Scientist: The target is a deazaflavin-dependent nitroreductase family protein from Mycobacteriales: MPFPVVLARFNRHVTNRLAMLAAGRVPGYGIVVHKGRRSGNVYQTPVNVFPDGSGGYRIALTYGTGSDWVQNVLAAGECTLETRGTAVTLVNPVVETDRRYGWAPPFARLVLRAINAPHCLHCRAE

The starting design is a 65-residue minibinder: MSELDREFLRTLARLVRRYRRLRRRLEALRRAGASHDEKQEVDNQFFNTFNQTIVLFRVGFWMKQ

Computed backbone of the complex, before any changes:
Amino acid sequence: MPFPVVLARFNRHVTNRLAMLAAGRVPGYGIVVHKGRRSGNVYQTPVNVFPDGSGGYRIALTYGTGSDWVQNVLAAGECTLETRGTAVTLVNPVVETDRRYGWAPPFARLVLRAINAPHCLHCRAE
Amino acid sequence: MSELDREFLRTLARLVRRYRRLRRRLEALRRAGASHDEKQEVDNQFFNTFNQTIVLFRVGFWMKQ
């Protein structure tokens, strides 16, 4: 019975805290900094993100396309992405859907397919 | 199929069910007009569950070499 116990104990607290602390520094992770459309508040949302190979980024929308951070970024037309130890201004956000998951690396592709989450937010770096 | 394989699949199924529950909860919060913080908490649980699933696949791969 090792997998459920190992995952639970190693666990969402440690993994979540490490992800939050390291998301801006680790490949495949990032932090989206976005401004609320109504509140004006600045929010930080940890995300899974992948370079597109052409100076842009694709961010997995495992939460669905209607989440507040996605709507804030679409409304603003831009956001800041903290990834790989640097901050990048992203512009021209576009929701893309690809049921072949060609935008994601292999292990992420398997997971995204298993949860039926084919959407990403495709942005250009400024 | 080995007992390790069965445990992997049971664990994966549990994570997929959690995704479906979280998706339904987020949709219900949206319909209820819930606050940003309430919805953000569910979004954080999505992020954690996705990363746990990545770890499950990586550990499963390494244990079968």
């Amino acid at each position: 019975m090792p997998f459920p116990v190992v995952l639970a104990r190693f666990n969402r607290h440690v993994t979540n805290r490490l992800a939050m602390l390291a998301a801006g520094r680790v490949p495949g992770y990032g932090i989206v900094v976005h401004k609320g459309r109504r509140s004006g508040n600045v929010y930080q949302t940890p995300v899974n993100v992948f370079p597109d190979g052409s100076g842009g980024y694709r961010i997995a929308l495992t939460y669905g396309t209607g989440s507040d951070w996605v709507q804030n970024v679409l409304a603003a037309g831009e956001c800041t992405l903290e990834t790989r130890g640097t901050a990048v201004t992203l512009v021209n956000p576009v929701v893309e859907t690809d049921r072949r998951y060609g935008w994601a690396p292999p292990f992420a592709r398997l997971v995204l397919r298993a949860i039926n989450a084919p959407h990403c937010l495709h942005c250009r770096a400024e | 199929m080995s007992e390790l394989d069965r445990e992997f699949l049971r664990t994966l199924a549990r994570l997929v069910r959690r995704y479906r529950r979280l998706r339904r909860r987020l949709e219900a919060l949206r319909r209820a007009g819930a606050s940003h913080d309430e919805k953000q908490e569910v979004d954080n649980q999505f992020f954690n569950t996705f990363n746990q699933t990545i770890v499950l696949f990586r550990v499963g791969f390494w244990m079968k070499q």

How does it sit?

Colleague: All structures and effects on binding here are computed, not measured. The binder's second helix supplies most of the interface, with Phe47 against the target's Tyr29, Pro46 and Val47, and Phe50 against its Asn48, Thr62, Val111 and Leu112. Both binder helices touch the target's Phe3.

Scientist: Does L26M/F47D leave binding intact?

Colleague: No, it is predicted to impair binding, so the start remains the incumbent. The binder's Leu26 only grazes target Tyr63, while Phe47 covers a largely nonpolar patch. Burying aspartate there is probably costly, but the variant cannot be placed reliably, and neither mutation is tested alone.

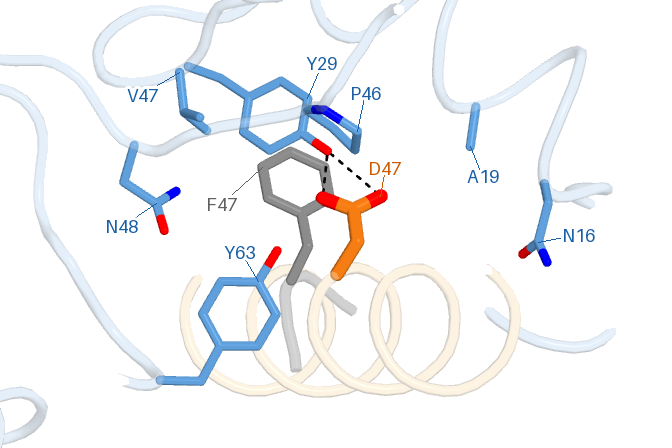
F47D beside target Tyr29, Pro46 and Val47, with the old side chain gray, the new one orange and target residues blue. These views use one predicted model apiece and draw its polar contacts as dashes; the description keeps to bonds found in a majority of the models.

Scientist: Does F8W make the binder less effective?

Colleague: No, about equally effective in the prediction, so the incumbent stays. Phe8, in the first helix, touches target Phe3, whereas tryptophan finds no lasting contact. That interaction seems dispensable.

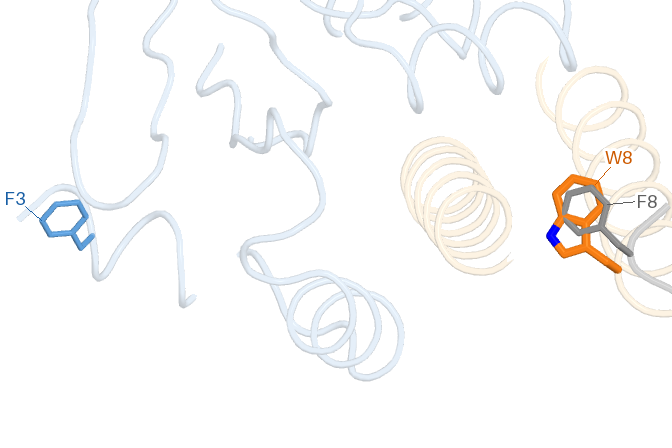
F8W beside target Phe3.

Scientist: Would R30T hurt the binder's grip?

Colleague: No, predicted binding holds about steady, and we keep Arg30. Threonine loses this first-helix contact with Gly66 in a target loop, apparently at little cost.

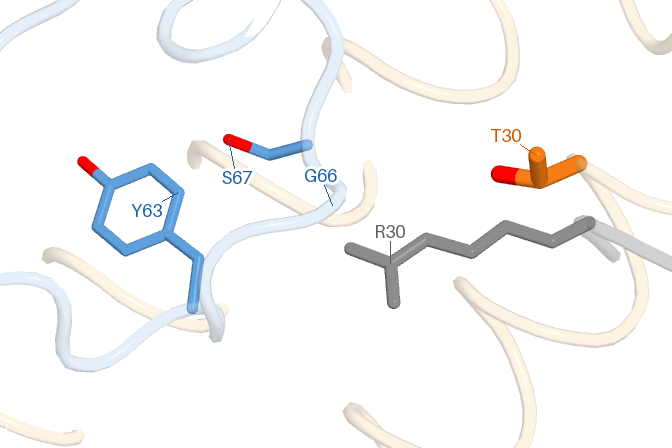
R30T with target Tyr63, Gly66 and Ser67.

Scientist: Does T53R hurt binding?

Colleague: No, computed binding is essentially unchanged, and the incumbent stands. Arginine gives up Thr53's contact with target Val111, and the binder shifts. Its Phe8 and Leu12 reach the target helix around Val111, while its Leu4 and Glu7 leave target Phe3. These changes may cancel out.

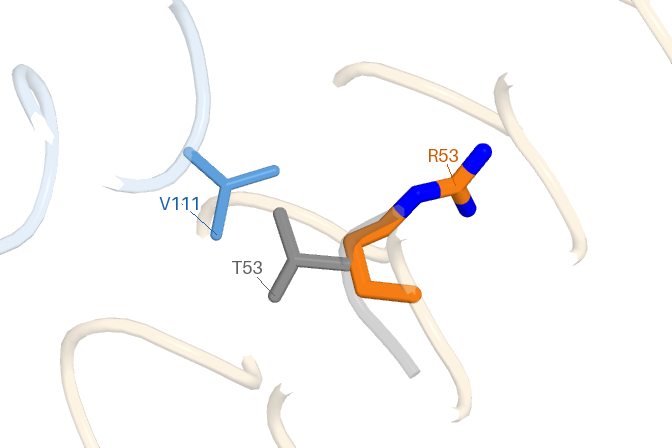
T53R beside target Val111.

Scientist: Give a verdict on N44Y: tighter, looser or the same?

Colleague: About the same, as modelled, so it is not kept. The binder's Asn44 just brushes target Pro46, while tyrosine rests against both Pro46 and Asn16. Extra contact need not bring a benefit.

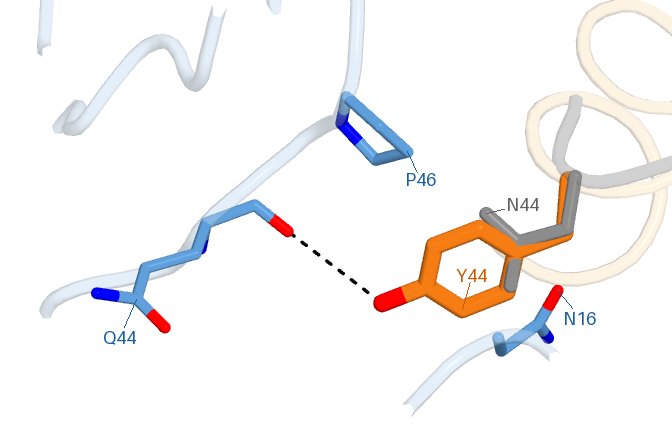
N44Y with target Asn16, Gln44 and Pro46.

Scientist: I'm worried G60Y might wreck binding. Should I be?

Colleague: No, it is predicted to enhance binding and becomes the incumbent. Gly60, late in the second helix, hardly reaches target Phe3. Tyrosine packs against it and may also steady the helix better than flexible glycine. Elsewhere, binder Arg23 gains a hydrogen bond to target Asn116's backbone.

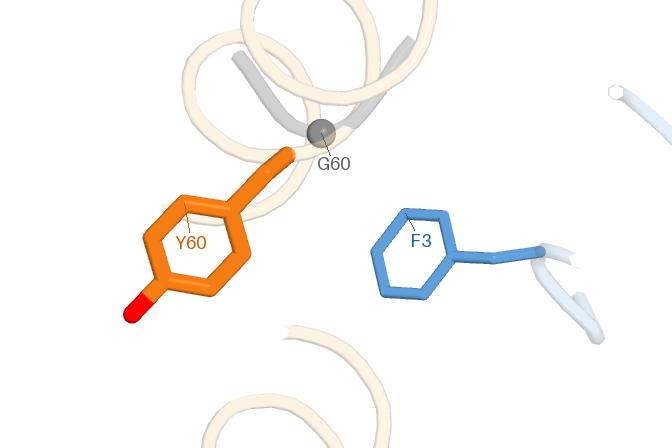
G60Y beside target Phe3.

Scientist: With Tyr60 in place, does L4I leave binding intact?

Colleague: Yes, predicted binding is essentially untouched, and Leu4 stays. Both similar hydrophobic side chains reach target Phe3. Binder Arg23 loses its new hydrogen bond without evident penalty.

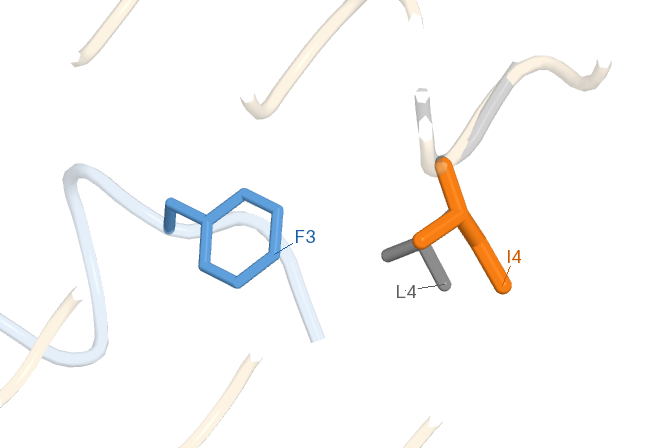
L4I beside target Phe3.

Scientist: Does F50N make the binder less effective?

Colleague: Yes, far less effective by prediction, so it is dropped. The incumbent's Phe50 nestles among target Asn48, Thr62, Val111, Leu112 and Ile115. Small, polar asparagine only skims the first two, probably leaving a hydrophobic hollow unfilled.

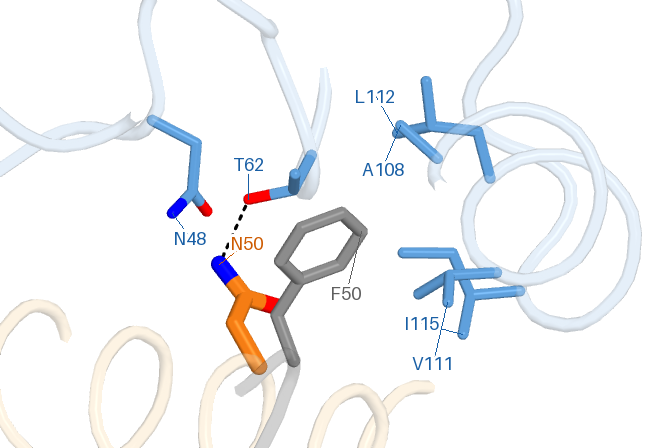
F50N with target Asn48, Thr62, Val111, Leu112 and Ile115.

Scientist: Would F50Q hurt the grip?

Colleague: Yes, it greatly weakens modelled binding, and Phe50 stays. Glutamine hydrogen-bonds to target Asn48 but loses the ring's packing. A polar bond seems a poor substitute for covering those nonpolar side chains.

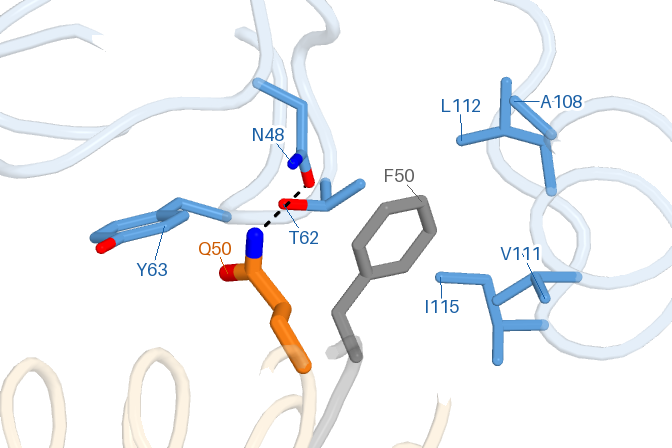
F50Q with target Asn48, Thr62, Val111 and Leu112.

Scientist: Does F47Y hurt binding?

Colleague: Yes, it is expected to, so Phe47 stays. Tyrosine meets the same target residues, Tyr29, Pro46, Val47 and Asn48, so local contacts don't explain the drop. Its hydroxyl may be awkward to bury. Farther along, binder Ile54 and Phe57 lose target Ala108 and Phe107, respectively.

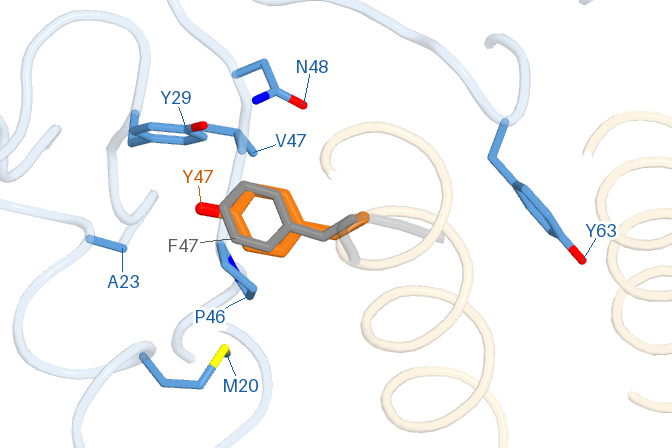
F47Y with target Tyr29, Pro46, Val47 and Asn48.

Scientist: Your verdict on F46I/F50A: tighter, looser or the same?

Colleague: Much looser in the prediction, and the incumbent holds. Isoleucine preserves position 46's contact with target Tyr63, but alanine at 50 has no stable partner. Given the earlier steps, losing Phe50 is the likelier cause, though this pair alone cannot show that.

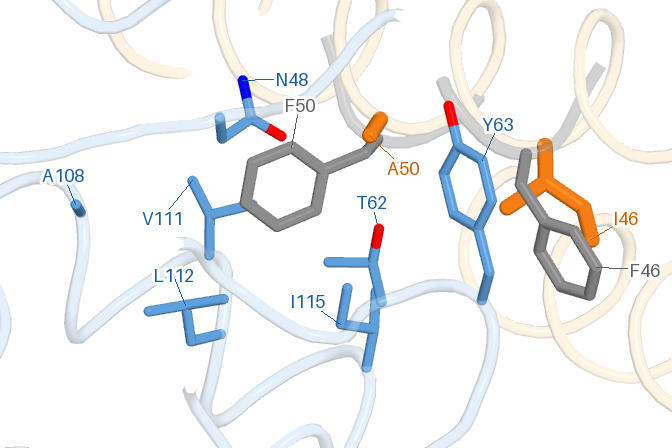
F46I/F50A with target Thr62, Tyr63, Val111 and Leu112.

Scientist: Should I worry that K39R/F50M might wreck binding?

Colleague: Binding is predicted to worsen, so neither is kept. Arginine preserves Lys39's salt bridge to target Asp68. Methionine retains most of Phe50's neighbours but misses target Ile115. The setback is milder than with the other replacements at 50, suggesting that a flexible hydrophobic chain partly substitutes for the ring.

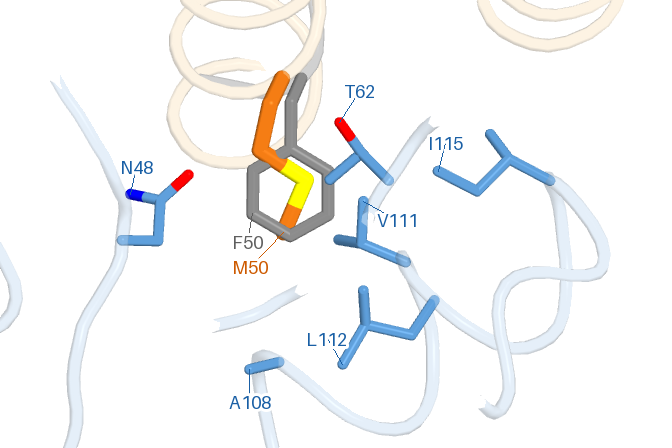
F50M with target Asn48, Val111, Leu112 and Ile115.

Scientist: Does Q40V leave binding intact?

Colleague: No, it impairs computed binding, and Gln40 stays. Glutamine hydrogen-bonds to Thr45 on a target strand. Valine's short, nonpolar side chain cannot, and its branching may also suit the helix less well.

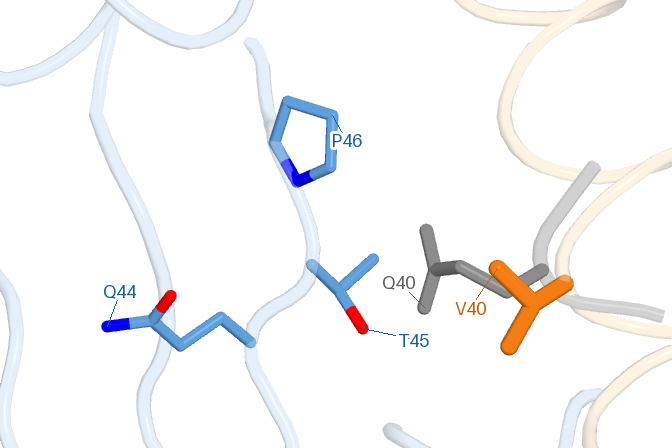
Q40V with target Gln44, Thr45 and Pro46.

Scientist: Does N51W/Q52Y make the binder less effective?

Colleague: Yes, predicted binding falls sharply, so the pair is discarded. The binder's Asn51 and Gln52 hydrogen-bond to target Asn48 and Asn11, respectively. Tryptophan instead lies along target Val26 through Tyr29, and tyrosine against target Leu7 and Asn11. Bulk apparently fails to replace those bonds, though either mutation could be responsible.

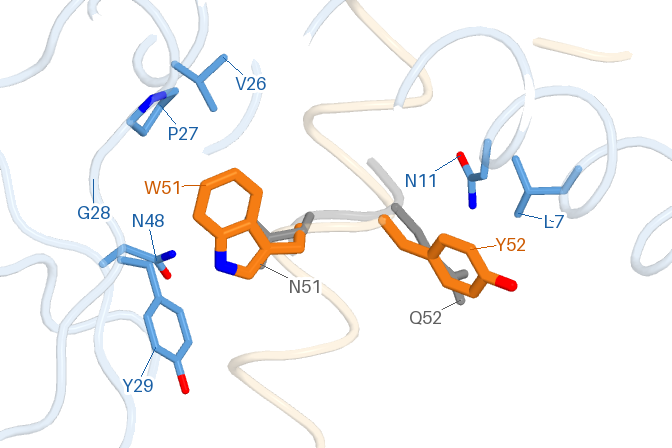
N51W/Q52Y with target Leu7, Asn11, Tyr29 and Asn48.

Scientist: Would D43I/T53M hurt the grip?

Colleague: No, it greatly improves the predicted grip, and both mutations join the incumbent. Binder Ile43 keeps target Tyr63 and adds Pro46, while binder Met53 keeps target Val111 and adds Ile115. Both put hydrophobic side chains against nonpolar surface, which plausibly outweighs binder Arg23 losing its hydrogen bonds to the target backbone. This step cannot divide the credit.

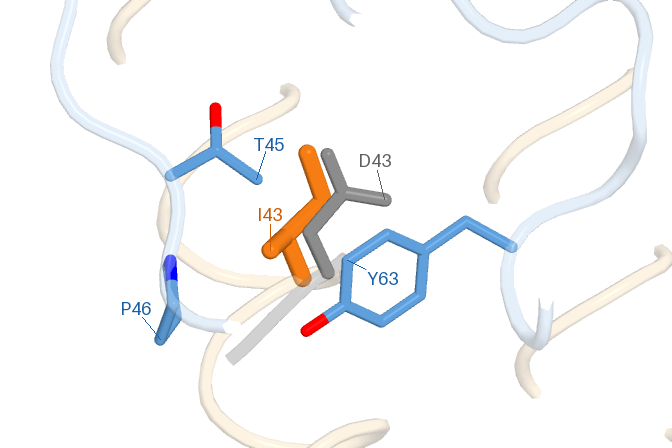
D43I with target Thr45, Pro46 and Tyr63.

Scientist: Does Q40M/I43A hurt that incumbent's binding?

Colleague: Yes, it hurts modelled binding and is set aside. The binder's Gln40 now only grazes the target, and methionine there reaches target Thr45. Alanine at 43 still touches target Tyr63, adding a backbone hydrogen bond, but loses Pro46. Reduced hydrophobic coverage may explain the drop, though Met40 could contribute.

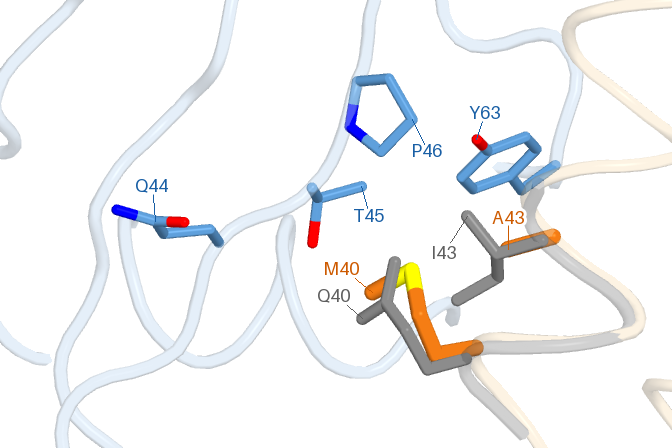
Q40M/I43A with target Thr45, Pro46 and Tyr63.

Scientist: And F46I alone: tighter, looser or the same?

Colleague: Tighter, by prediction, making it the incumbent. Isoleucine still meets target Tyr63, and now binder Arg23 and Leu26 do too, while binder Glu41 hydrogen-bonds to target Asn16. The smaller side chain may let both helices settle around Tyr63. This also points to F50A as the problem in the earlier pair, although the background differs.

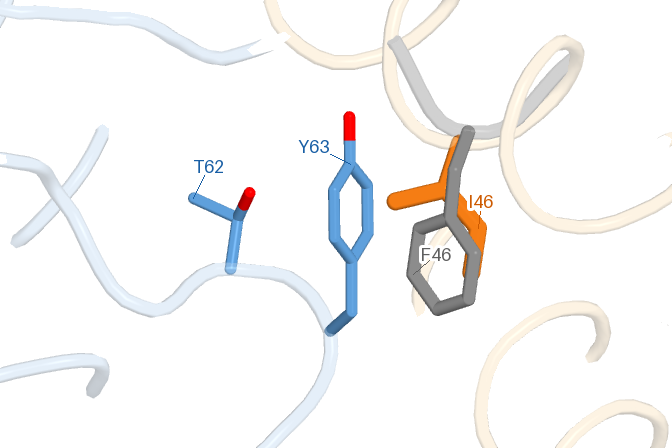
F46I beside target Thr62 and Tyr63.

Scientist: I'm worried I46V might wreck binding. Should I be?

Colleague: No, it seems to leave predicted binding alone, and Ile46 stays. Valine maintains the contact with target Tyr63, which binder Phe47 now also touches. Either branched side chain appears to fit.

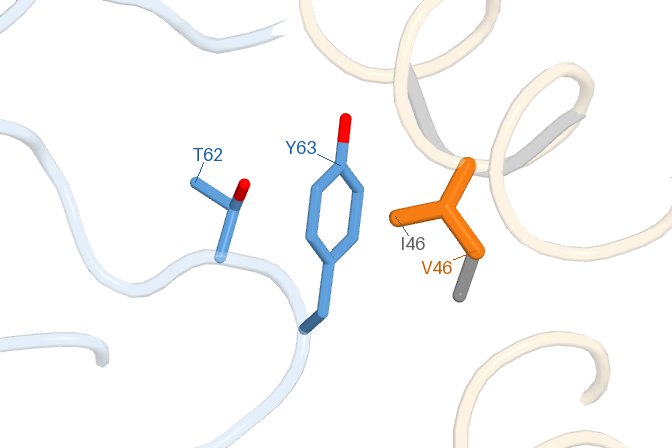
I46V beside target Thr62 and Tyr63.

Scientist: Which design is best overall?

Colleague: The one carrying D43I/F46I/T53M/G60Y, with a confidently modelled interface and far better predicted binding than the start: MSELDREFLRTLARLVRRYRRLRRRLEALRRAGASHDEKQEVINQIFNTFNQMIVLFRVYFWMKQ

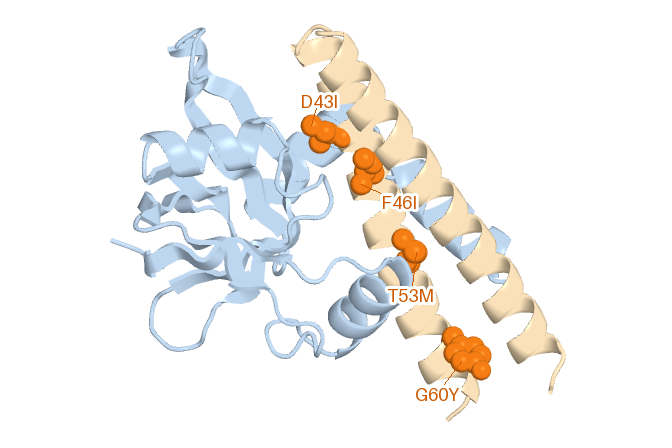
The whole final complex, with the target pale blue, the binder pale orange and side chains that differ from the start as orange spheres.

Scientist: So what does this target want from a binder?

Colleague: The predictions favor a hydrophobic face on the second helix, built around phenylalanine at 50, against target Val111, Leu112 and Ile115, and phenylalanine at 47, against target Tyr29 and Pro46. Around these they favor binder Ile43 and Met53 together, isoleucine or valine at 46 beside target Tyr63, and tyrosine at 60 against target Phe3. They also support keeping the binder's polar Gln40 and its hydrogen-bonding pair, Asn51 and Gln52.

The changes they argue against are small or polar residues at 50, even an added hydroxyl at 47, and bulky aromatics at 51 and 52 together. Binder positions 4, 8, 30 and 44 tolerate the mutations tried, with no predicted gain.